Side chain replacements in a minibinder against a ParE-like toxin domain

The target is a ParE-like toxin domain-containing protein from Burkholderiaceae.

Target sequence: MQQGSEVVRCRKASSRGDTVGAAAERARLKASVAGAAIDLSAAAHLPAVLRRALKVLKRLEEGAHPLSLGAQILVRRGGDFSVPIGYSYRLLVDACTLRPTLFISHETYNGLV

Starting design, a 69-residue minibinder: MDEKILELAKKLQNMPEDDPDALELFHKLFLLVLENHPEVLDSMDELSFNSPDRTRFVNKTIEIVEANQ

Predicted starting complex, target first:
């Protein structure tokens, strides 16, 4: 006589499927970060911030003006742009070339301005 | 040069806020002011394109440059 209560509780396939999908997504994100025009390591453990930074970098590459991306002009840095990335990060853009230059935390940014 | 700065500032003042050309004109005006009348910027560390920063910057530019004519 089978007295197993174990048969119903061994449904782990869905959690493994989620794990594989998440691993693939992390690998794709890691590859995108490695190919980015600038170092995004300041937010290395924050996937949502990395995705937003990559989106802004793509928009800049496509010719979007930094001001259209919500940038502020940095008066004390010759008019360079600061694009907010979430609440805690900034992407700096050169005033003359309109190319991204630096990705930093808000704490580091406050020490620069 | 001051006449060009006033021309751009007054043009921006009369542009709709959603005019697609305003972003580039705003940045151009900022660079001219930084080079020629940096005193306009004495109290500013960051400047936003959106009001009220935009309005304050444009109005102060006109005020200071006209006072110097």
């Amino acid at each position: 006589m089978q007295q197993g209560s174990e048969v119903v509780r061994c449904r782990k396939a869905s959690s493994r499927g989620d794990t594989v999908g998440a691993a693939a997504e992390r690998a794709r994100l890691k590859a995108s970060v490695a190919g980015a025009a600038i170092d995004l390591s300041a937010a290395a453990h924050l996937p949502a911030v990395l995705r937003r930074a990559l989106k802004v970098l793509k928009r800049l590459e496509e010719g979007a003006h930094p001001l259209s991306l919500g940038a502020q002009i940095l008066v004390r840095r010759g008019g360079d742009f600061s694009v907010p990335i979430g609440y805690s990060y900034r992407l700096l853009v050169d005033a003359c070339t309109l190319r991204p230059t630096l990705f930093i935390s808000h704490e580091t940014y406050n020490g620069l301005v | 040069m001051d006449e060009k700065i006033l021309e751009l500032a007054k043009k921006l003042q009369n542009m709709p806020e959603d005019d697609p050309d305003a972003l580039e004109l705003f940045h151009k005006l900022f660079l001219l002011v930084l080079e020629n009348h940096p005193e306009v910027l004495d109290s500013m560390d960051e400047l936003s394109f959106n009001s009220p920063d935009r309005t304050r910057f444009v109005n102060k530019t006109i005020e200071i440059v006209e006072a110097n004519q």

All structures here are computed, and every reported effect rests on a prediction rather than a measurement.

After F30->Y and L47->Y, the predicted affinity is far lower than that of the parent, meaning the best design so far. In the binder's second helix, F30 lies against target I73, V75 and G79. Tyrosine adds a hydrogen bond to the G79 backbone and reaches target F81, but leaves V75. Loop residue L47 packs against target I73 and pairs with it backbone to backbone, whereas Y47 holds no lasting contact. The binder shifts, and the new bonds apparently do not make up for the lost loop anchor.

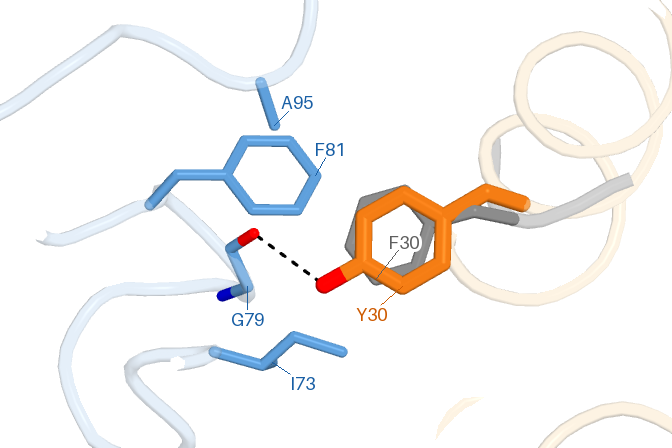
F30->Y beside target I73, G79, F81 and A95, with the old binder laid onto the new pose, the old side chain gray, the new one orange and target residues blue. Only one of the repeated predictions is pictured each time, with dashes for its possible hydrogen bonds; the discussion ignores those that don't recur across predictions.

The predicted affinity of the L23->P, E46->T, F49->Y, E63->R variant comes out ahead of the parent's. Proline only grazes target L67 and S68, where leucine packed. T46 keeps target Q72 but gives up glutamate's contact with L74 and hydrogen bond to Y109. Y49 rests on target L67 as phenylalanine did, and position 63, in the third helix, makes no steady contact either way. The contacts do not explain the gain. All four replacements carry forward.

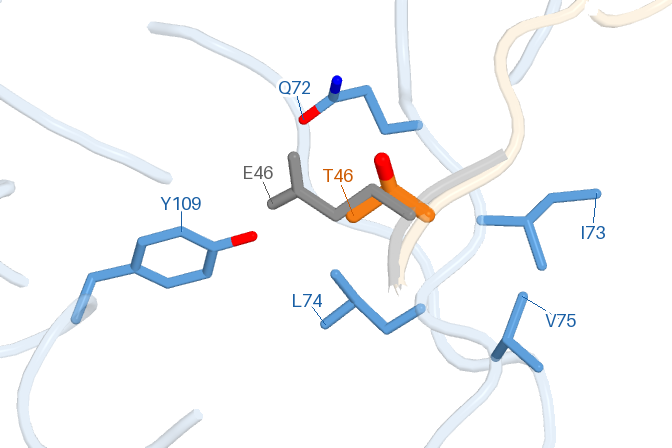
E46->T near target Q72, L74 and Y109.

If D42->Y, T46->W and L47->H go in, the parent is expected to be much the better binder. No reliable bound structure emerges. Of these loop residues, D42 only brushes target R76, while T46 sits on Q72 and L47 on I73. Tryptophan may be too bulky here, and histidine is a polar substitute for a hydrophobic contact, but their effects cannot be separated.

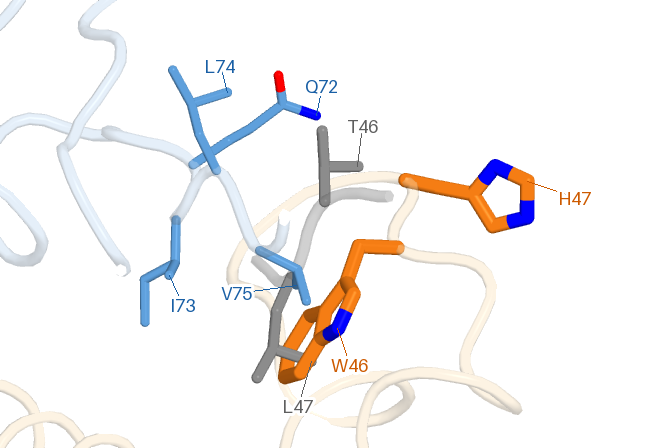
T46->W and L47->H laid onto the parent's pose, near target Q72, I73 and L74.

My read on L31->K, T46->Q and Y49->Q is a large predicted loss in affinity. Again the binder cannot be placed with confidence. Lysine puts a charge where L31 skims target G78, Q46 lengthens the side chain facing Q72, and Q49 removes the ring covering L67. Losing that hydrophobic cover is one plausible cause.

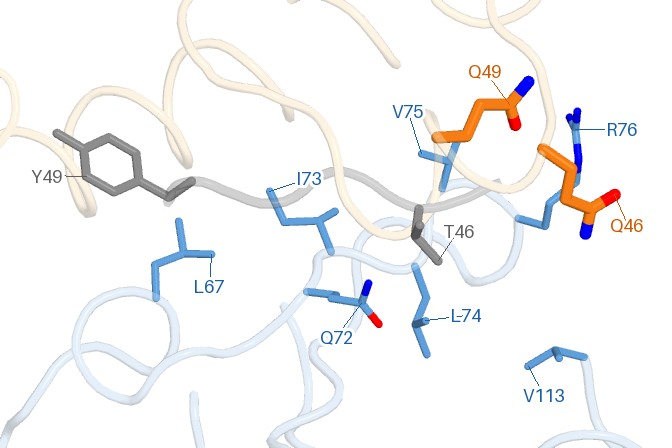
T46->Q and Y49->Q laid onto the parent's pose, near target L67 and Q72.

After E24->A, D45->F and T46->V, the modelled affinity is higher. A24 largely withdraws from target H65, and binder P23 now packs there. F45 gives up the salt bridge to target R76 but keeps the backbone hydrogen bond with V75, against which binder M44 now rests. Valine holds target Q72 with threonine's shape and no hydroxyl. A more hydrophobic loop may help, though no replacement is isolated. This variant becomes the parent.

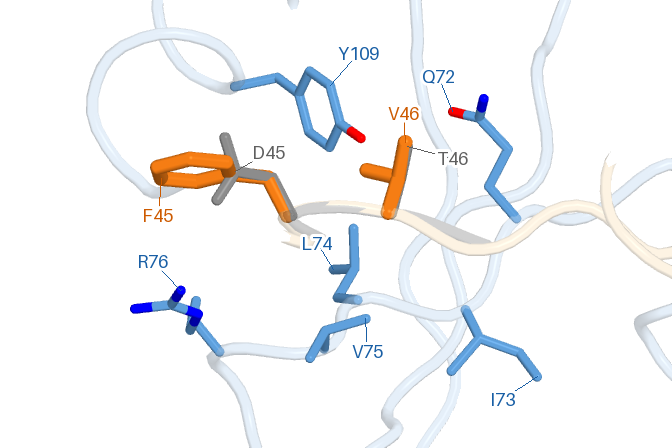
D45->F and T46->V beside target Q72, V75 and R76.

Set against the parent, the P23->S, L41->V, M44->Y, Y49->F variant comes out far behind in predicted affinity. Serine keeps target H65 but loses proline's contact with L67. V41 and Y44 still meet target V75, F49 still meets L67, and binder H27 trades packing on target A95 for hydrogen bonds. So much is preserved that the size of the loss is unexplained.

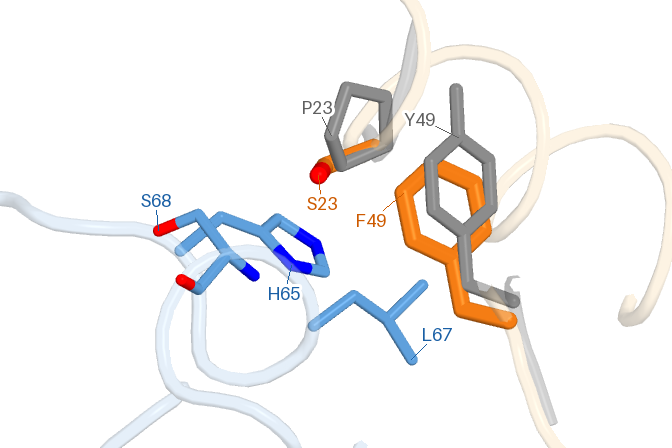
P23->S and Y49->F near target H65, L67 and S68.

With P23->M, L31->S, L34->I and F45->W, the parent is predicted to remain the better binder. M23 exchanges target H65 for S68, and W45 adds packing on target R76 and V113. However, S31 loses its light touch on target G78, and I34 leaves G78 and only grazes V75. The wider reach of tryptophan may not offset the looser fit of the helix.

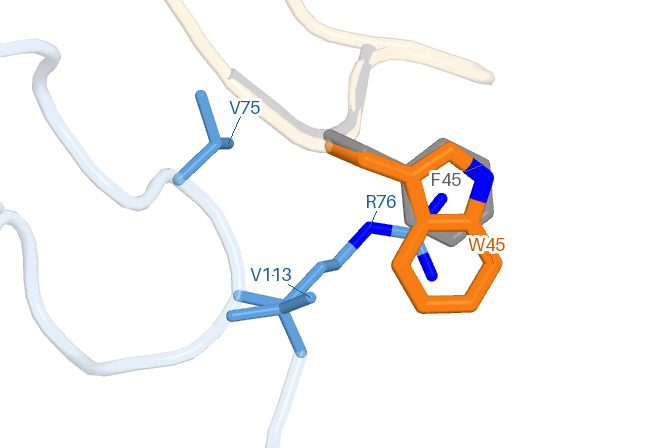
F45->W beside target V75, R76 and V113.

For M44->I, V46->T and R56->D, I read the prediction as a large loss in affinity. No dependable pose is found. M44 packs on target V75, and a branched isoleucine may fit there less easily. Threonine at 46 was tolerated in an earlier parent. R56 has no steady target contact, so reversing its charge would presumably act through the binder's fold or overall electrostatics.

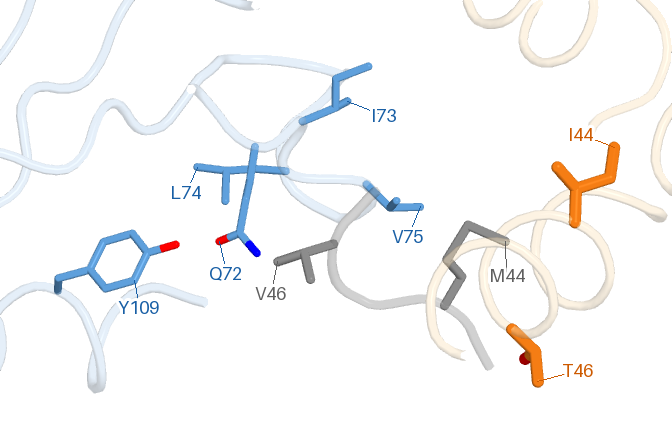
V46->T and M44->I laid onto the parent's pose, near target Q72 and V75.

After A24->G, F30->L, L31->R and S48->A, the expected affinity is much lower, with no trustworthy pose. Leucine removes the ring spanning target I73, V75 and G79, and alanine cannot make serine's hydrogen bond to target Q72. Glycine tends to destabilize helices, and arginine brings a charge near target G78. Any of these could contribute.

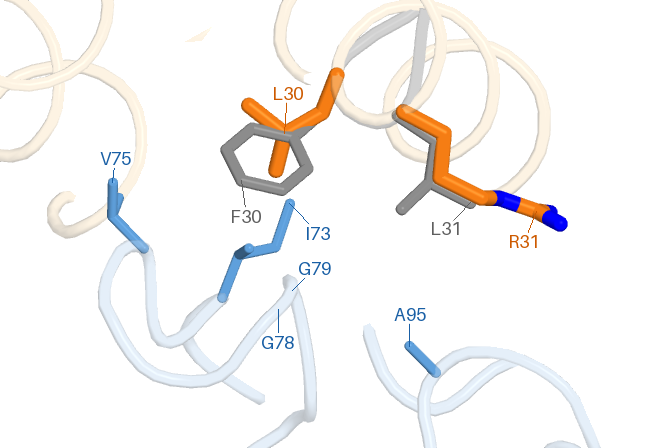
F30->L and L31->R laid onto the parent's pose, near target I73, V75, G78 and G79.

The H27->Q, F45->E variant comes out ahead in computed affinity. H27, in the second helix, packs among target H65, F81 and A95 and hydrogen bonds to the G79 backbone. Glutamine keeps the packing on H65 and F81 and bonds instead to H65 and the A95 backbone, a role suited to an amide that both donates and accepts. E45 retains the backbone pairing with target V75 and restores the salt bridge to R76. Binder F26 also gains contact with target L67. Either replacement may supply the gain, and both carry forward.

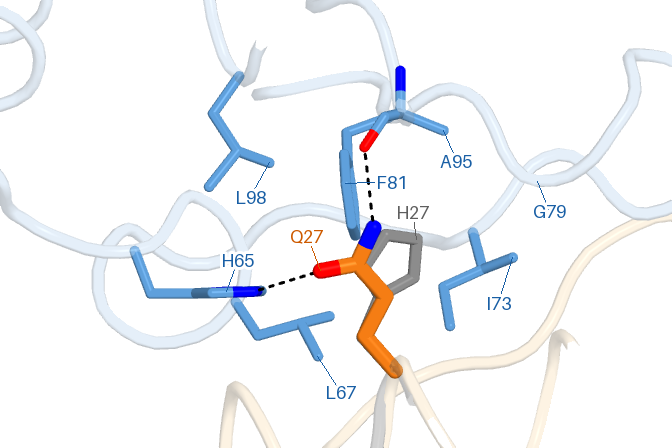
H27->Q among target H65, G79, F81 and A95.

If Q27->L, L34->A, L47->H and Y49->D are made, the parent is expected to bind far better. The variant has no convincing pose. L27 cannot form glutamine's side-chain hydrogen bonds, A34 shortens the side chain on target G78, and H47 and D49 offer polar groups to hydrophobic target I73 and L67. The chemistry looks mismatched at several places at once.

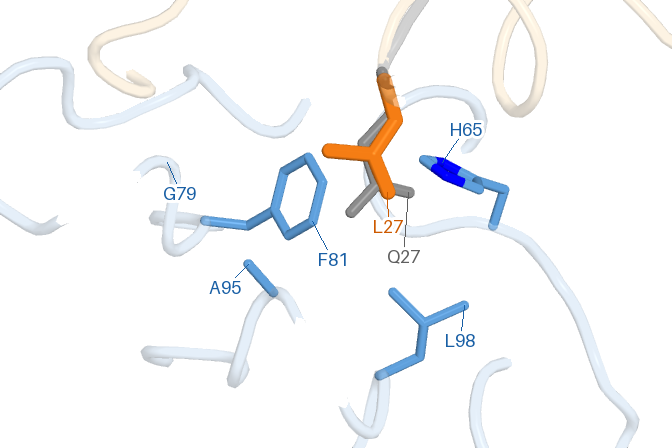
Q27->L laid onto the parent's pose, near target H65, F81 and A95.

My read on Q27->R and L31->S is a predicted loss in affinity. Arginine leaves target H65 and A95, packs on I73, G79 and F81, and bonds to the backbone of G78 and G79. S31 loses target G78, as does binder L34, and binder F26 comes off target L67. The new hydrogen bonds seem not to repay the contacts given up.

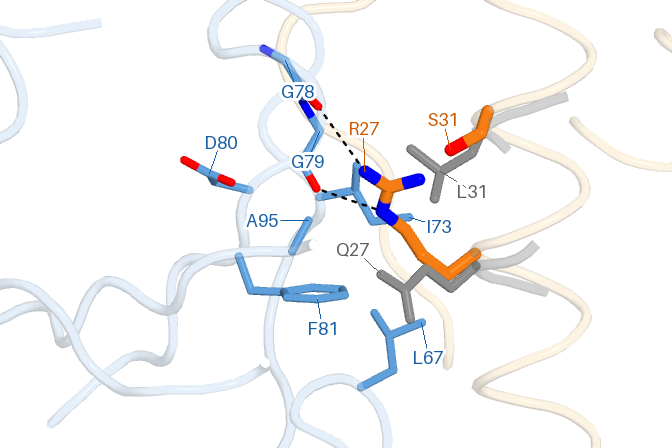
Q27->R and L31->S near target I73, G78, G79 and F81.

After K11->R, Q27->H, M44->I and V46->S, the predicted affinity falls sharply. Position 11, in the first helix, stays clear of the target. H27 packs without glutamine's hydrogen bonds, I44 hardly reaches target V75, and S46 only skims target Q72 through V75. Binder S48 also loses its bond to Q72. Since earlier parents carried H27, the loosened loop probably shares the blame.

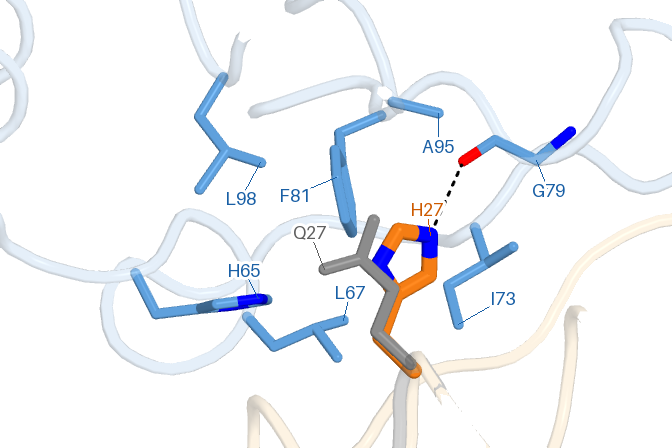
Q27->H among target H65, F81 and A95.

The modelled affinity of the Q27->E, L47->E variant comes out far behind, and its pose is uncertain. Glutamate has glutamine's shape but cannot donate a hydrogen bond to the backbone carbonyl of target A95. E47 puts a charge against target I73. Burying either carboxylate is likely to be costly.

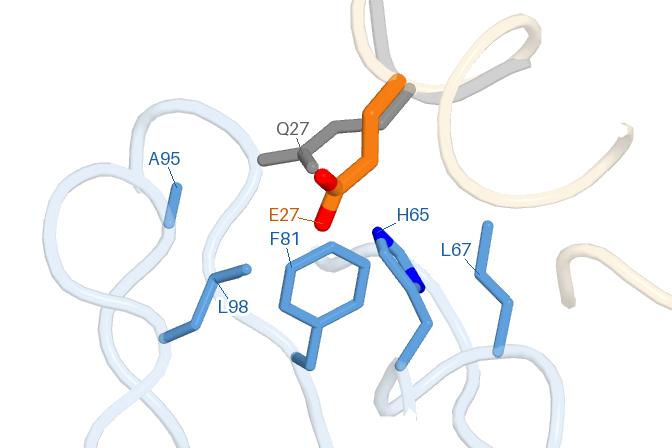
Q27->E laid onto the parent's pose, near target H65, F81 and A95.

Should F30->H, L41->Y and L47->M go ahead, the parent is predicted to stay the better binder. H30, like Y30 earlier, bonds to the backbone of target G79 and loses V75. Y41 keeps target V75, and M47 preserves both packing and backbone pairing with I73, although binder S48 loses its bond to target Q72. This suggests that position 30 benefits more from nonpolar coverage than from a hydrogen bond.

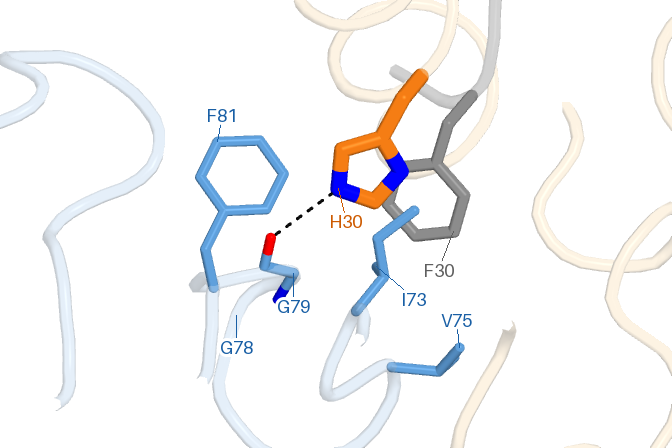
F30->H beside target I73, V75 and G79.

On F26->W, L31->N and V46->D, my read is a large drop in predicted affinity. W26 keeps target I73 but loses L67, and N31 leaves G78. D46 gains target L74 and a hydrogen bond to Y109, yet its neighbours suffer: binder E45 loses its backbone pairing with target V75, M44 comes off V75, and L47 moves its packing from I73 to V75. Reaching Y109 may pull the loop out of position.

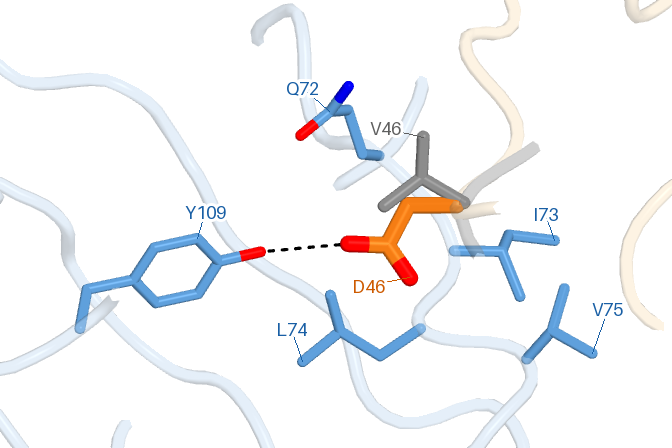
V46->D near target Q72, L74 and Y109.

After A24->L and Y49->F, the predicted affinity is about the same. Leucine packs on target H65, which alanine only brushes, and phenylalanine covers target L67 as tyrosine does. Unless the two effects cancel, the hydroxyl at 49 and extra bulk at 24 matter little. The parent is kept.

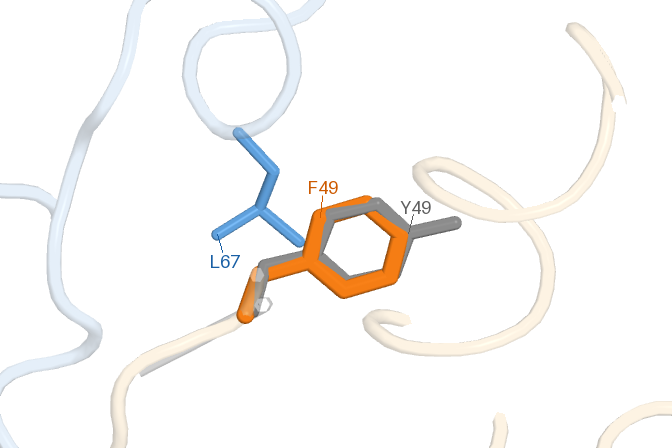
Y49->F beside target L67.

The best design overall is the H27->Q, F45->E variant, which has a confidently modelled interface and is predicted to bind far better than the start. Relative to the start, it carries L23->P, E24->A, H27->Q, D45->E, E46->V, F49->Y and E63->R.

Final sequence: MDEKILELAKKLQNMPEDDPDAPALFQKLFLLVLENHPEVLDSMEVLSYNSPDRTRFVNKTIRIVEANQ

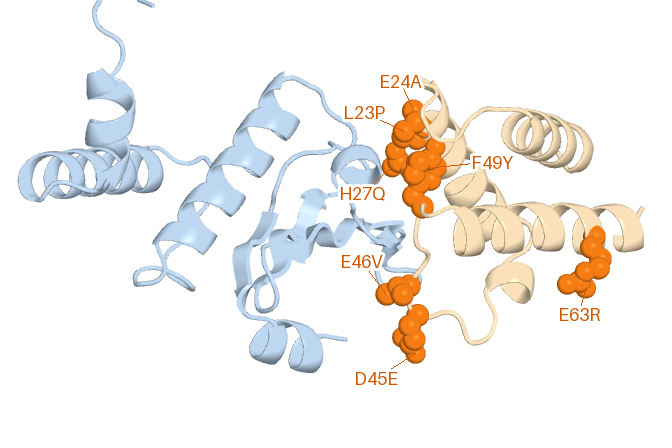
The whole final complex, with the target pale blue, the binder pale orange and side chains that differ from the start as orange spheres.

The predictions favor a binder that holds this target with a helix and an extended loop. On the helix, they favor phenylalanines at 26 and 30 over the hydrophobic patch of target L67, I73 and V75, a neutral amide at 27 bridging H65 and the A95 backbone, and leucines at 31 and 34 near G78. In the loop, they favor backbone pairing from 45 and 47 to target V75 and I73, supported by L41, M44 and L47. Glutamate at 45 complements target R76, although that salt bridge appears optional. Compact V46 and hydrogen-bonding S48 meet target Q72, and an aromatic ring at 49 covers L67.

The predictions disfavor polar groups at 30, 31, 47 or in place of the ring at 49, charge at 27, and new hydrogen bonds gained at the expense of packing or backbone pairing. Because replacements always came in groups, each preference is an inference from combined effects.